# Nanobody variants against ribosomal protein bS20

The starting design is a nanobody that lies along a helical, largely basic face of bacterial small ribosomal subunit protein bS20. All structures here are computed, so every effect on binding is a prediction and none is a measurement.

Target sequence: MANHASALKRHRQSQKRRDRNRAIKSSIRTAIKGAKADIEEGKLAEAKESLRVAERMLAKAASKGVVPKRAARRNVSRLAKKFNSMTKKTKK

Starting nanobody: QVQLVESGGGVVQPGRSLRLSCAASGFTISTYLMGWYRQAPGKQRELVASISEYRGATRYADSVKGRFTISRDNSKNTMYLQMNSLKPEDTAVYYCAKFSYGYYDDDDIVWGQGTQVTVSS

The predicted pose of the binder on its target:
Amino acid sequence: MANHASALKRHRQSQKRRDRNRAIKSSIRTAIKGAKADIEEGKLAEAKESLRVAERMLAKAASKGVVPKRAARRNVSRLAKKFNSMTKKTKK
Amino acid sequence: QVQLVESGGGVVQPGRSLRLSCAASGFTISTYLMGWYRQAPGKQRELVASISEYRGATRYADSVKGRFTISRDNSKNTMYLQMNSLKPEDTAVYYCAKFSYGYYDDDDIVWGQGTQVTVSS
Repeated sequence: MANHASALKRHRQSQKRRDRNRAIKSSIRTAIKGAKADIEEGKLAEAKESLRVAERMLAKAASKGVVPKRAARRNVSRLAKKFNSMTKKTKK
Repeated sequence: QVQLVESGGGVVQPGRSLRLSCAASGFTISTYLMGWYRQAPGKQRELVASISEYRGATRYADSVKGRFTISRDNSKNTMYLQMNSLKPEDTAVYYCAKFSYGYYDDDDIVWGQGTQVTVSS
């Protein structure tokens, strides 16, 4: 039986998956931080674009199981609320 | 369908430079997290650099930081790895990778065929 070969395959696949997930999560964290920074700096056009990209990245990661759907919705909600607060202060 | 084709590998002396290319087809490179992995003989494949769909933000392994630069040209749907100040320990097969965010399956990393980089005197 190929139990030894199966265990080696699972080990190699686990390592690649850990690398992938770490890179995806790091990329999402960067996008969230960047969107927050654009919002805090009052850069309306930049903040709108960075928010949209962060939301899409979170949605894609949640649909693929990389992050929990609840955590993705919470991050999207927090970013949207921060953006809306900024636009209210700058909008006439 | 989805394909990644690496090129630009070769044999070079320490201190020299190489530029690797990864031509992508079947998808738009700027809408995915992309990366370069490398595998030295007898070692595990490791992530060397990545470039994000968010403003092309980059991340590097400590061992290559300051020497390697990942970039992309969205009009050519191609990713690059500029490797400067090459060292013998950079000798490896280099793979470009598309992270498909797959659910529970390692096959959700799409690999190219790899390109050999050998740094020796």

Numbering is sequential along each chain. The binder's CDR2 sets Y54 against the target around A31 and V53, and pairs R55 with target D38. CDR1 places L33 on target A23 and I24, while CDR3 spans target K16, R20, K60 and K64. This nanobody is the first working design, the reference from which variants are made until one improves on it.

## Y101R

Binder Y101 rests against target I24, K60, A61 and K64. Does arginine make a stronger binder, a weaker one, or no difference?

A weaker one is predicted, with no reliable pose. A positive charge probably sits badly beside the target's lysines.

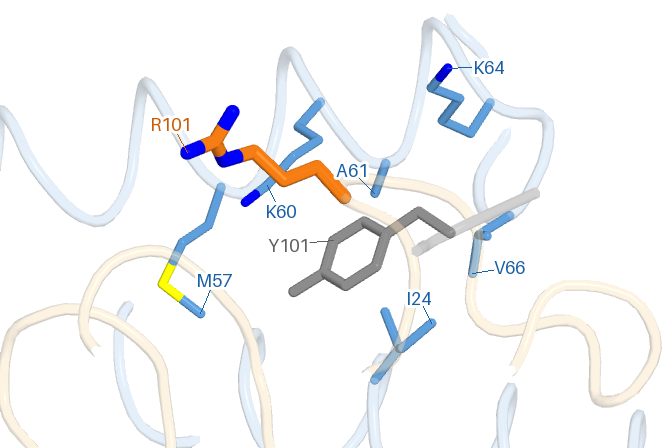
Y101R laid onto the working design's pose near target I24, K60 and K64, with the old side chain gray, the new one orange and target residues blue. Here and below, any dashes link polar atoms that lie close in one sampled model; the text follows the consensus of the predictions, so the two can differ.

## S52H + G102W

Binder S52 hydrogen-bonds to target S27, and G102 makes a backbone hydrogen bond with target R20. Would this variant outcompete the working design?

No, it is expected to lose, and its placement is uncertain. Either larger side chain could crowd a close contact.

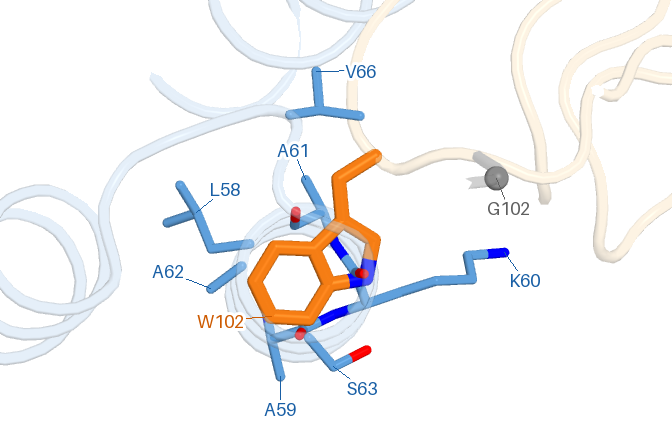
G102W overlaid on the working design's pose, near target K60, A61 and V66.

## D106L

Binder D106, in CDR3, only grazes target Q13, K16 and R17. Is leucine worth pursuing for binding?

No, predicted binding is worse, and no clear pose emerges. The aspartate may offer attraction to this basic patch even without close contact.

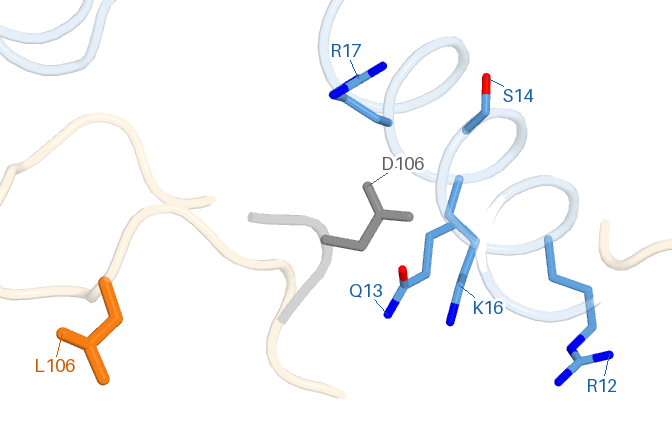
D106L overlaid on the working design's pose, near target Q13, K16 and R17.

## L33W + Y54V

Binder L33 touches target A23 and I24, while Y54 covers target T30, A31, G34, S50, V53 and M57. Would you expect these mutations to destabilise the complex?

Yes, the modelled complex is less stable and poorly defined. Tryptophan may be too bulky or valine too short, but their effects cannot be separated.

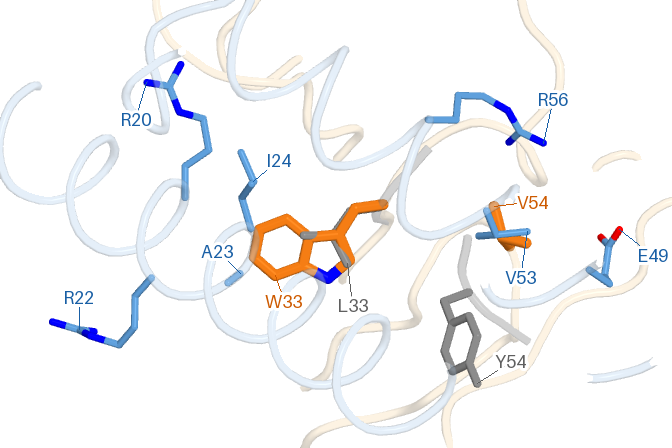
L33W + Y54V overlaid on the working design's pose, near target A23, I24 and V53.

## F99L

Binder F99, in CDR3, leans on target R20. Which binds more tightly, the leucine variant or the working design?

The variant is predicted to, so F99L is carried forward. L99 still meets R20, and binder D107 gains a backbone hydrogen bond with that arginine. Binder G102 loses its own bond to R20, E53 its salt bridge to target K60, and Y103 its contact with target G65. The smaller side chain may let the loop settle better around R20, though the contacts alone do not explain the gain.

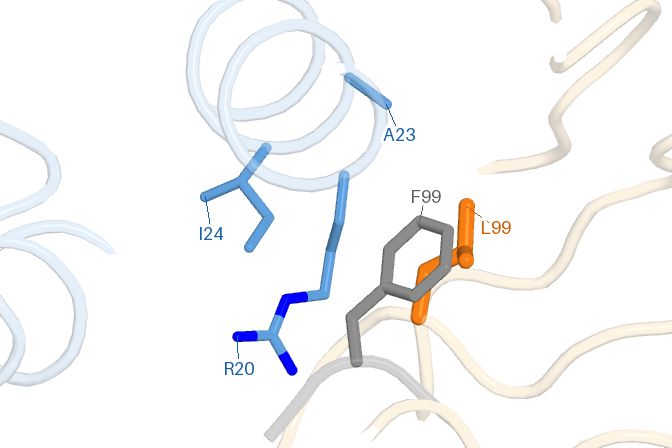
F99L with target R20, A23 and I24.

## R55W + D107Q

Binder R55 forms a salt bridge with target D38. Binder D107 forms another with target R17, besides its bond to R20. Is the variant stronger, weaker or unchanged?

It is predicted to be far weaker, with no dependable pose. Both mutations remove a charge that had a partner, and either could be responsible.

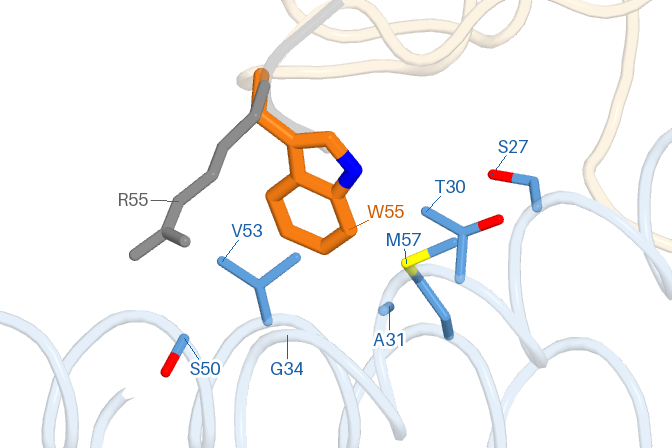
R55W overlaid on the working design's pose, near target T30, G34 and V53.

## R55H

Here binder R55, the partner of target D38, changes alone. Would histidine outcompete the working design?

No, it is expected to lose by a wide margin, and its pose is unresolved. Histidine is shorter and mostly neutral, which suggests that arginine's reach and charge matter here.

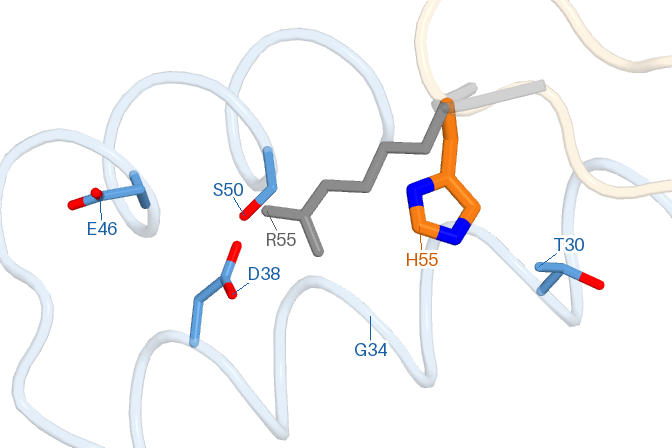
R55H overlaid on the working design's pose, near target G34, D38 and E46.

## Y101L

Binder Y101 now contacts target I24, K60 and K64. Is leucine worth pursuing?

Yes, predicted binding is far better, and Y101L joins the working design. L101 keeps only the K64 contact, but the binder gains elsewhere: R45 meets target K16, L47 makes a backbone hydrogen bond with target D19, and D108 forms a salt bridge with target R17. The benefit may come from a shift in seating that engages the framework.

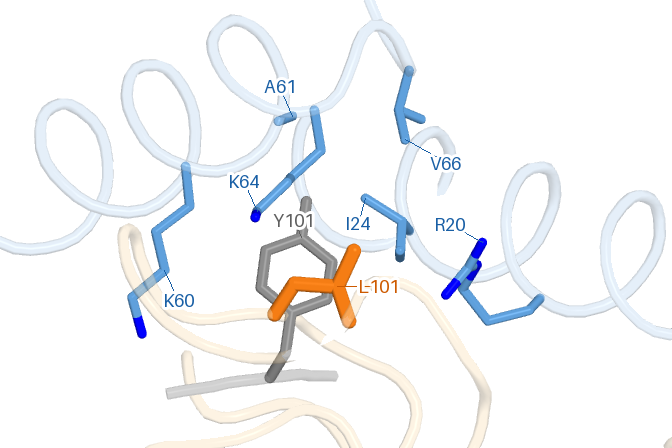
Y101L with target I24, K60 and K64.

## L33E + L101Y

Binder L33 lies on target A23 and I24, and L101 on target K64. Would this pair destabilise the complex?

Yes, severely, according to the prediction, which gives no trustworthy pose. Restoring tyrosine undoes a large gain, and glutamate probably suits the nonpolar patch poorly, though its share is unknown.

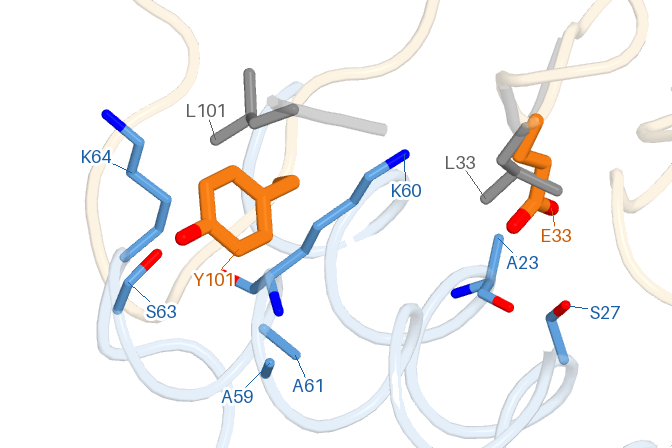
L33E + L101Y overlaid on the working design's pose, near target A23, K60 and K64.

## L99E + S100V

Binder L99 sits against target R20, and S100 just brushes target I24. Which holds the target more tightly, this variant or the working design?

The working design does, by a large computed margin, and the variant has no settled position. Glutamate might seem a natural partner for arginine, but position 99 may need nonpolar packing instead. Valine could also disturb the loop.

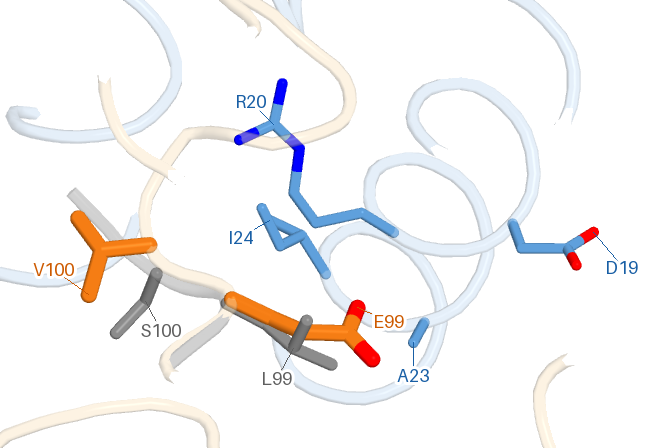
L99E + S100V overlaid on the working design's pose, near target R20 and I24.

## L99E + Y103A

The same mutation beside target R20 now comes with one at binder Y103, which lightly touches target K64. Is binding stronger, weaker or unchanged?

It is predicted to be much weaker, again without a reliable pose. Suspicion falls on the shared L99E, although neither variant isolates it.

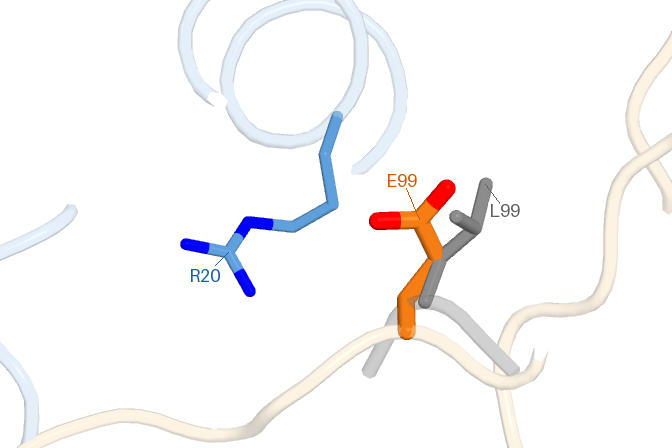
L99E overlaid on the working design's pose, beside target R20.

## Y54R

Binder Y54 spreads over target T30, A31, S50, V53 and M57. Would the arginine variant win a competition with the working design?

No, it is expected to lose badly, and its placement is unclear. This uncharged patch likely suits a broad aromatic ring better than a flexible, charged chain.

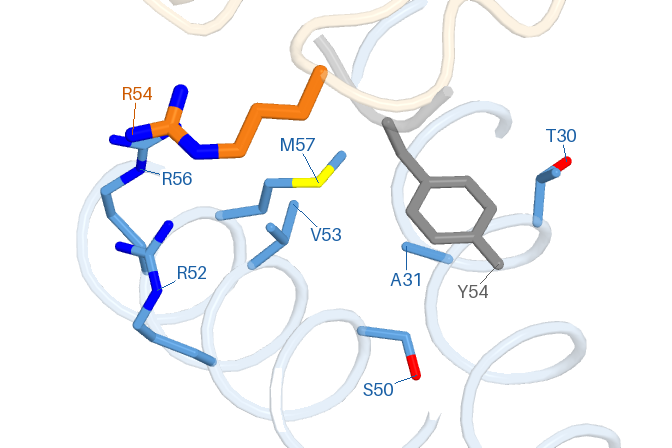
Y54R overlaid on the working design's pose, near target A31, V53 and M57.

## R59G + L101I

Binder R59, in CDR2, touches and hydrogen-bonds to target S26, close to the like charge of target R29. Binder L101 contacts target K64. Is this pair worth pursuing?

Not for binding, which is predicted to be about the same, so the working design stays. G59 has no steady contact, I101 still meets K64, and binder Q44 reaches target Q15. Losing a hydrogen bond may be offset by relieving repulsion.

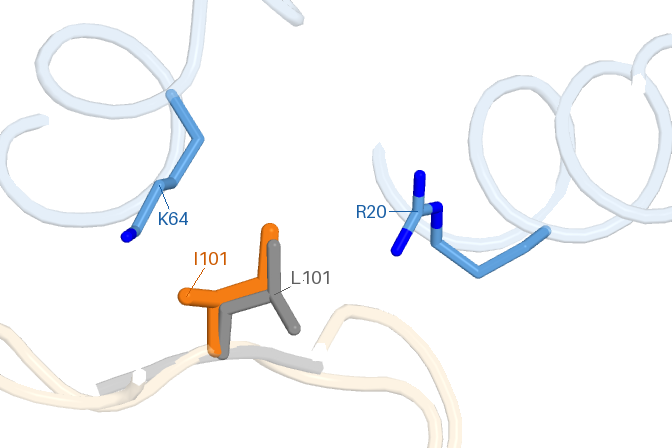
L101I with target R20 and K64.

## S52K

Binder S52 makes a hydrogen bond with target S27. Would you expect lysine to destabilise the complex?

Yes, the modelled complex is far less stable and has no definite arrangement. A long, positive side chain probably cannot fit where serine approaches the helix.

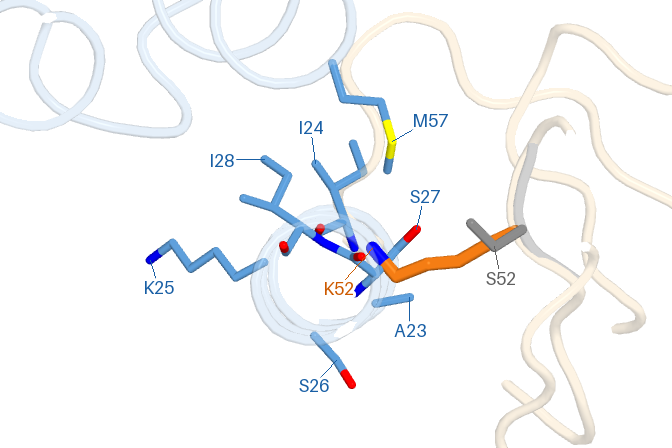
S52K overlaid on the working design's pose, near target I24, S26 and S27.

## L101W + D107G

Binder L101 touches target K64. Binder D107 has backbone hydrogen bonds with target R17 and R20, plus a salt bridge to R17. Which binds more tightly, the variant or the working design?

The variant is predicted to, and both mutations are carried forward. W101 spreads across target R20, I24, K60, K64 and V66, G107 makes no lasting contact, and binder Q44 gains target Q15. The broad indole plausibly covers both nonpolar residues and the carbon stems of basic ones, but glycine's flexibility may also contribute.

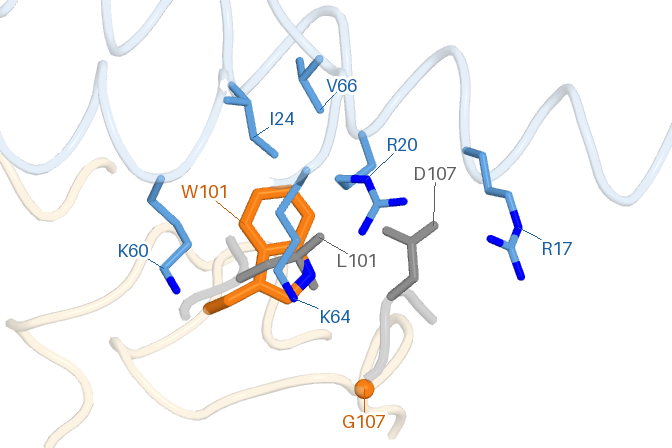
L101W + D107G with target R17, R20, I24, K60, K64 and V66.

## L99Q + W101Q

Binder L99 and W101 both touch target R20, and W101 extends to target I24, K60, K64 and V66. Do glutamines strengthen binding, weaken it or leave it alone?

They are predicted to weaken it greatly, leaving no credible pose. Polar amides probably cannot replace the hydrophobic packing at one or both positions.

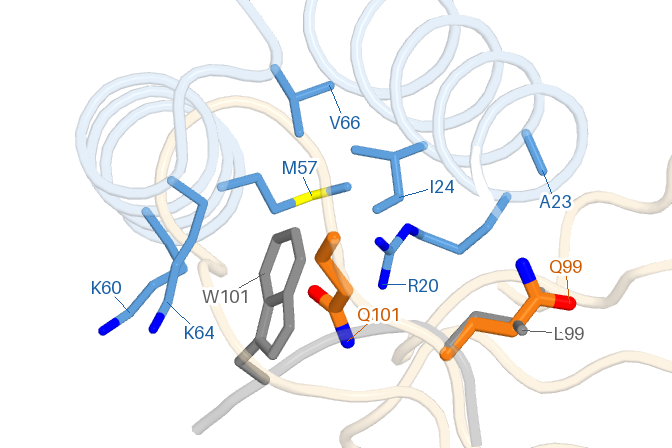
L99Q + W101Q overlaid on the working design's pose, near target R20, I24 and K64.

## I109Q

Binder I109, in CDR3, rests on target K16 and R20. Would glutamine outcompete the working design?

No, it is expected to fall far behind. Q109 keeps R20 but loses K16. In the framework, Y37 loses its hydrogen bond to the target's K16 backbone, R45 leaves K16, and Q44 leaves target Q15. Isoleucine seems to help hold this whole edge against the helix.

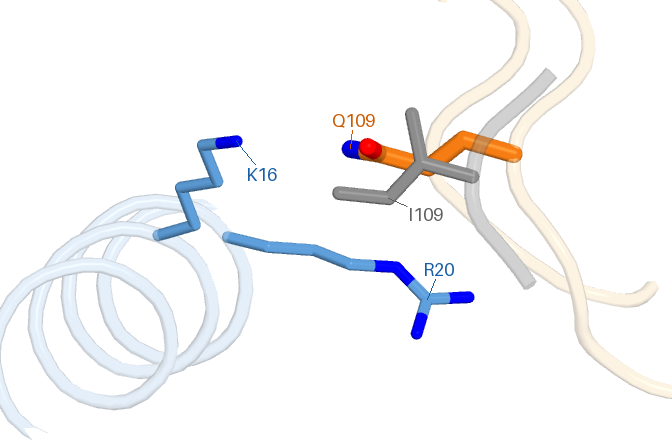
I109Q with target K16 and R20.

## R59L

Binder R59 now lies against target S26 and the like-charged R22. Is leucine worth pursuing?

Not for binding: the prediction is essentially unchanged, and the mutation is not kept. L59 touches target A23 and S26, binder A57 meets target T30, and L99 gains a backbone hydrogen bond with target R20. Binder D108 loses its salt bridge to target R17, so the changes may cancel.

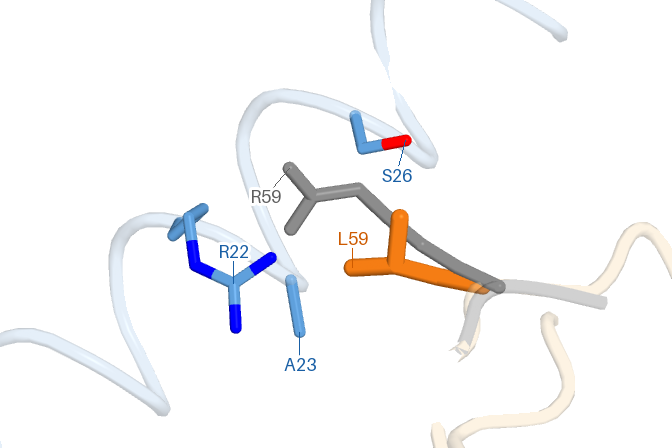
R59L with target R22, A23 and S26.

## What bS20 wants from a binder

The best design of the series carries F99L + Y101W + D107G and is predicted to bind far better than the start, with a confidently modelled interface.

Final nanobody: QVQLVESGGGVVQPGRSLRLSCAASGFTISTYLMGWYRQAPGKQRELVASISEYRGATRYADSVKGRFTISRDNSKNTMYLQMNSLKPEDTAVYYCAKLSWGYYDDGDIVWGQGTQVTVSS

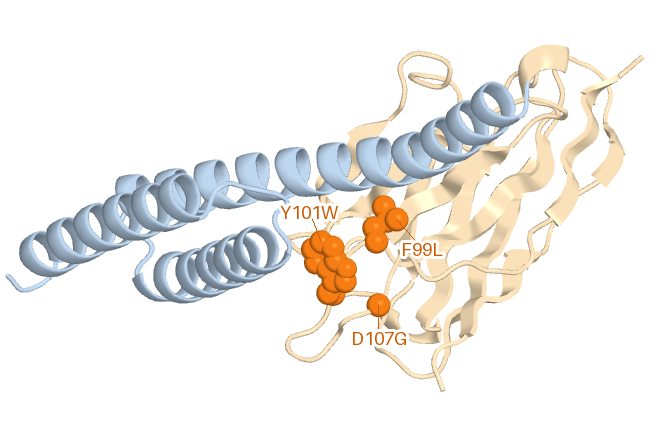
The final complex, with the target pale blue, the binder pale orange and the side chains that differ from the start as orange spheres.

Although the target is basic, the predictions favor hydrophobic CDR3 side chains against its lysines and arginines: leucine at binder position 99, isoleucine at 109 and tryptophan at 101, the last tested only together with G107. Leucine also beats tyrosine at 101, so an aromatic ring alone is not the explanation. Framework Y37, Q44, R45, L47 and W111 extend the interface along the target helix from R12 to R20.

In CDR2, they favor a small hydrogen-bonding serine at 52 for target S27, tyrosine at 54 for the patch around target V53, and arginine at 55 for target D38. Binder position 59 tolerates change. Leucine at 33 appears to suit target A23 and I24, though it is changed only in pairs.

The predictions argue against positive charge at binder positions 52, 54 and 101, glutamine at 109, and replacing R55 or D106. Polar side chains at 99 also look unfavorable, on the evidence of paired mutations.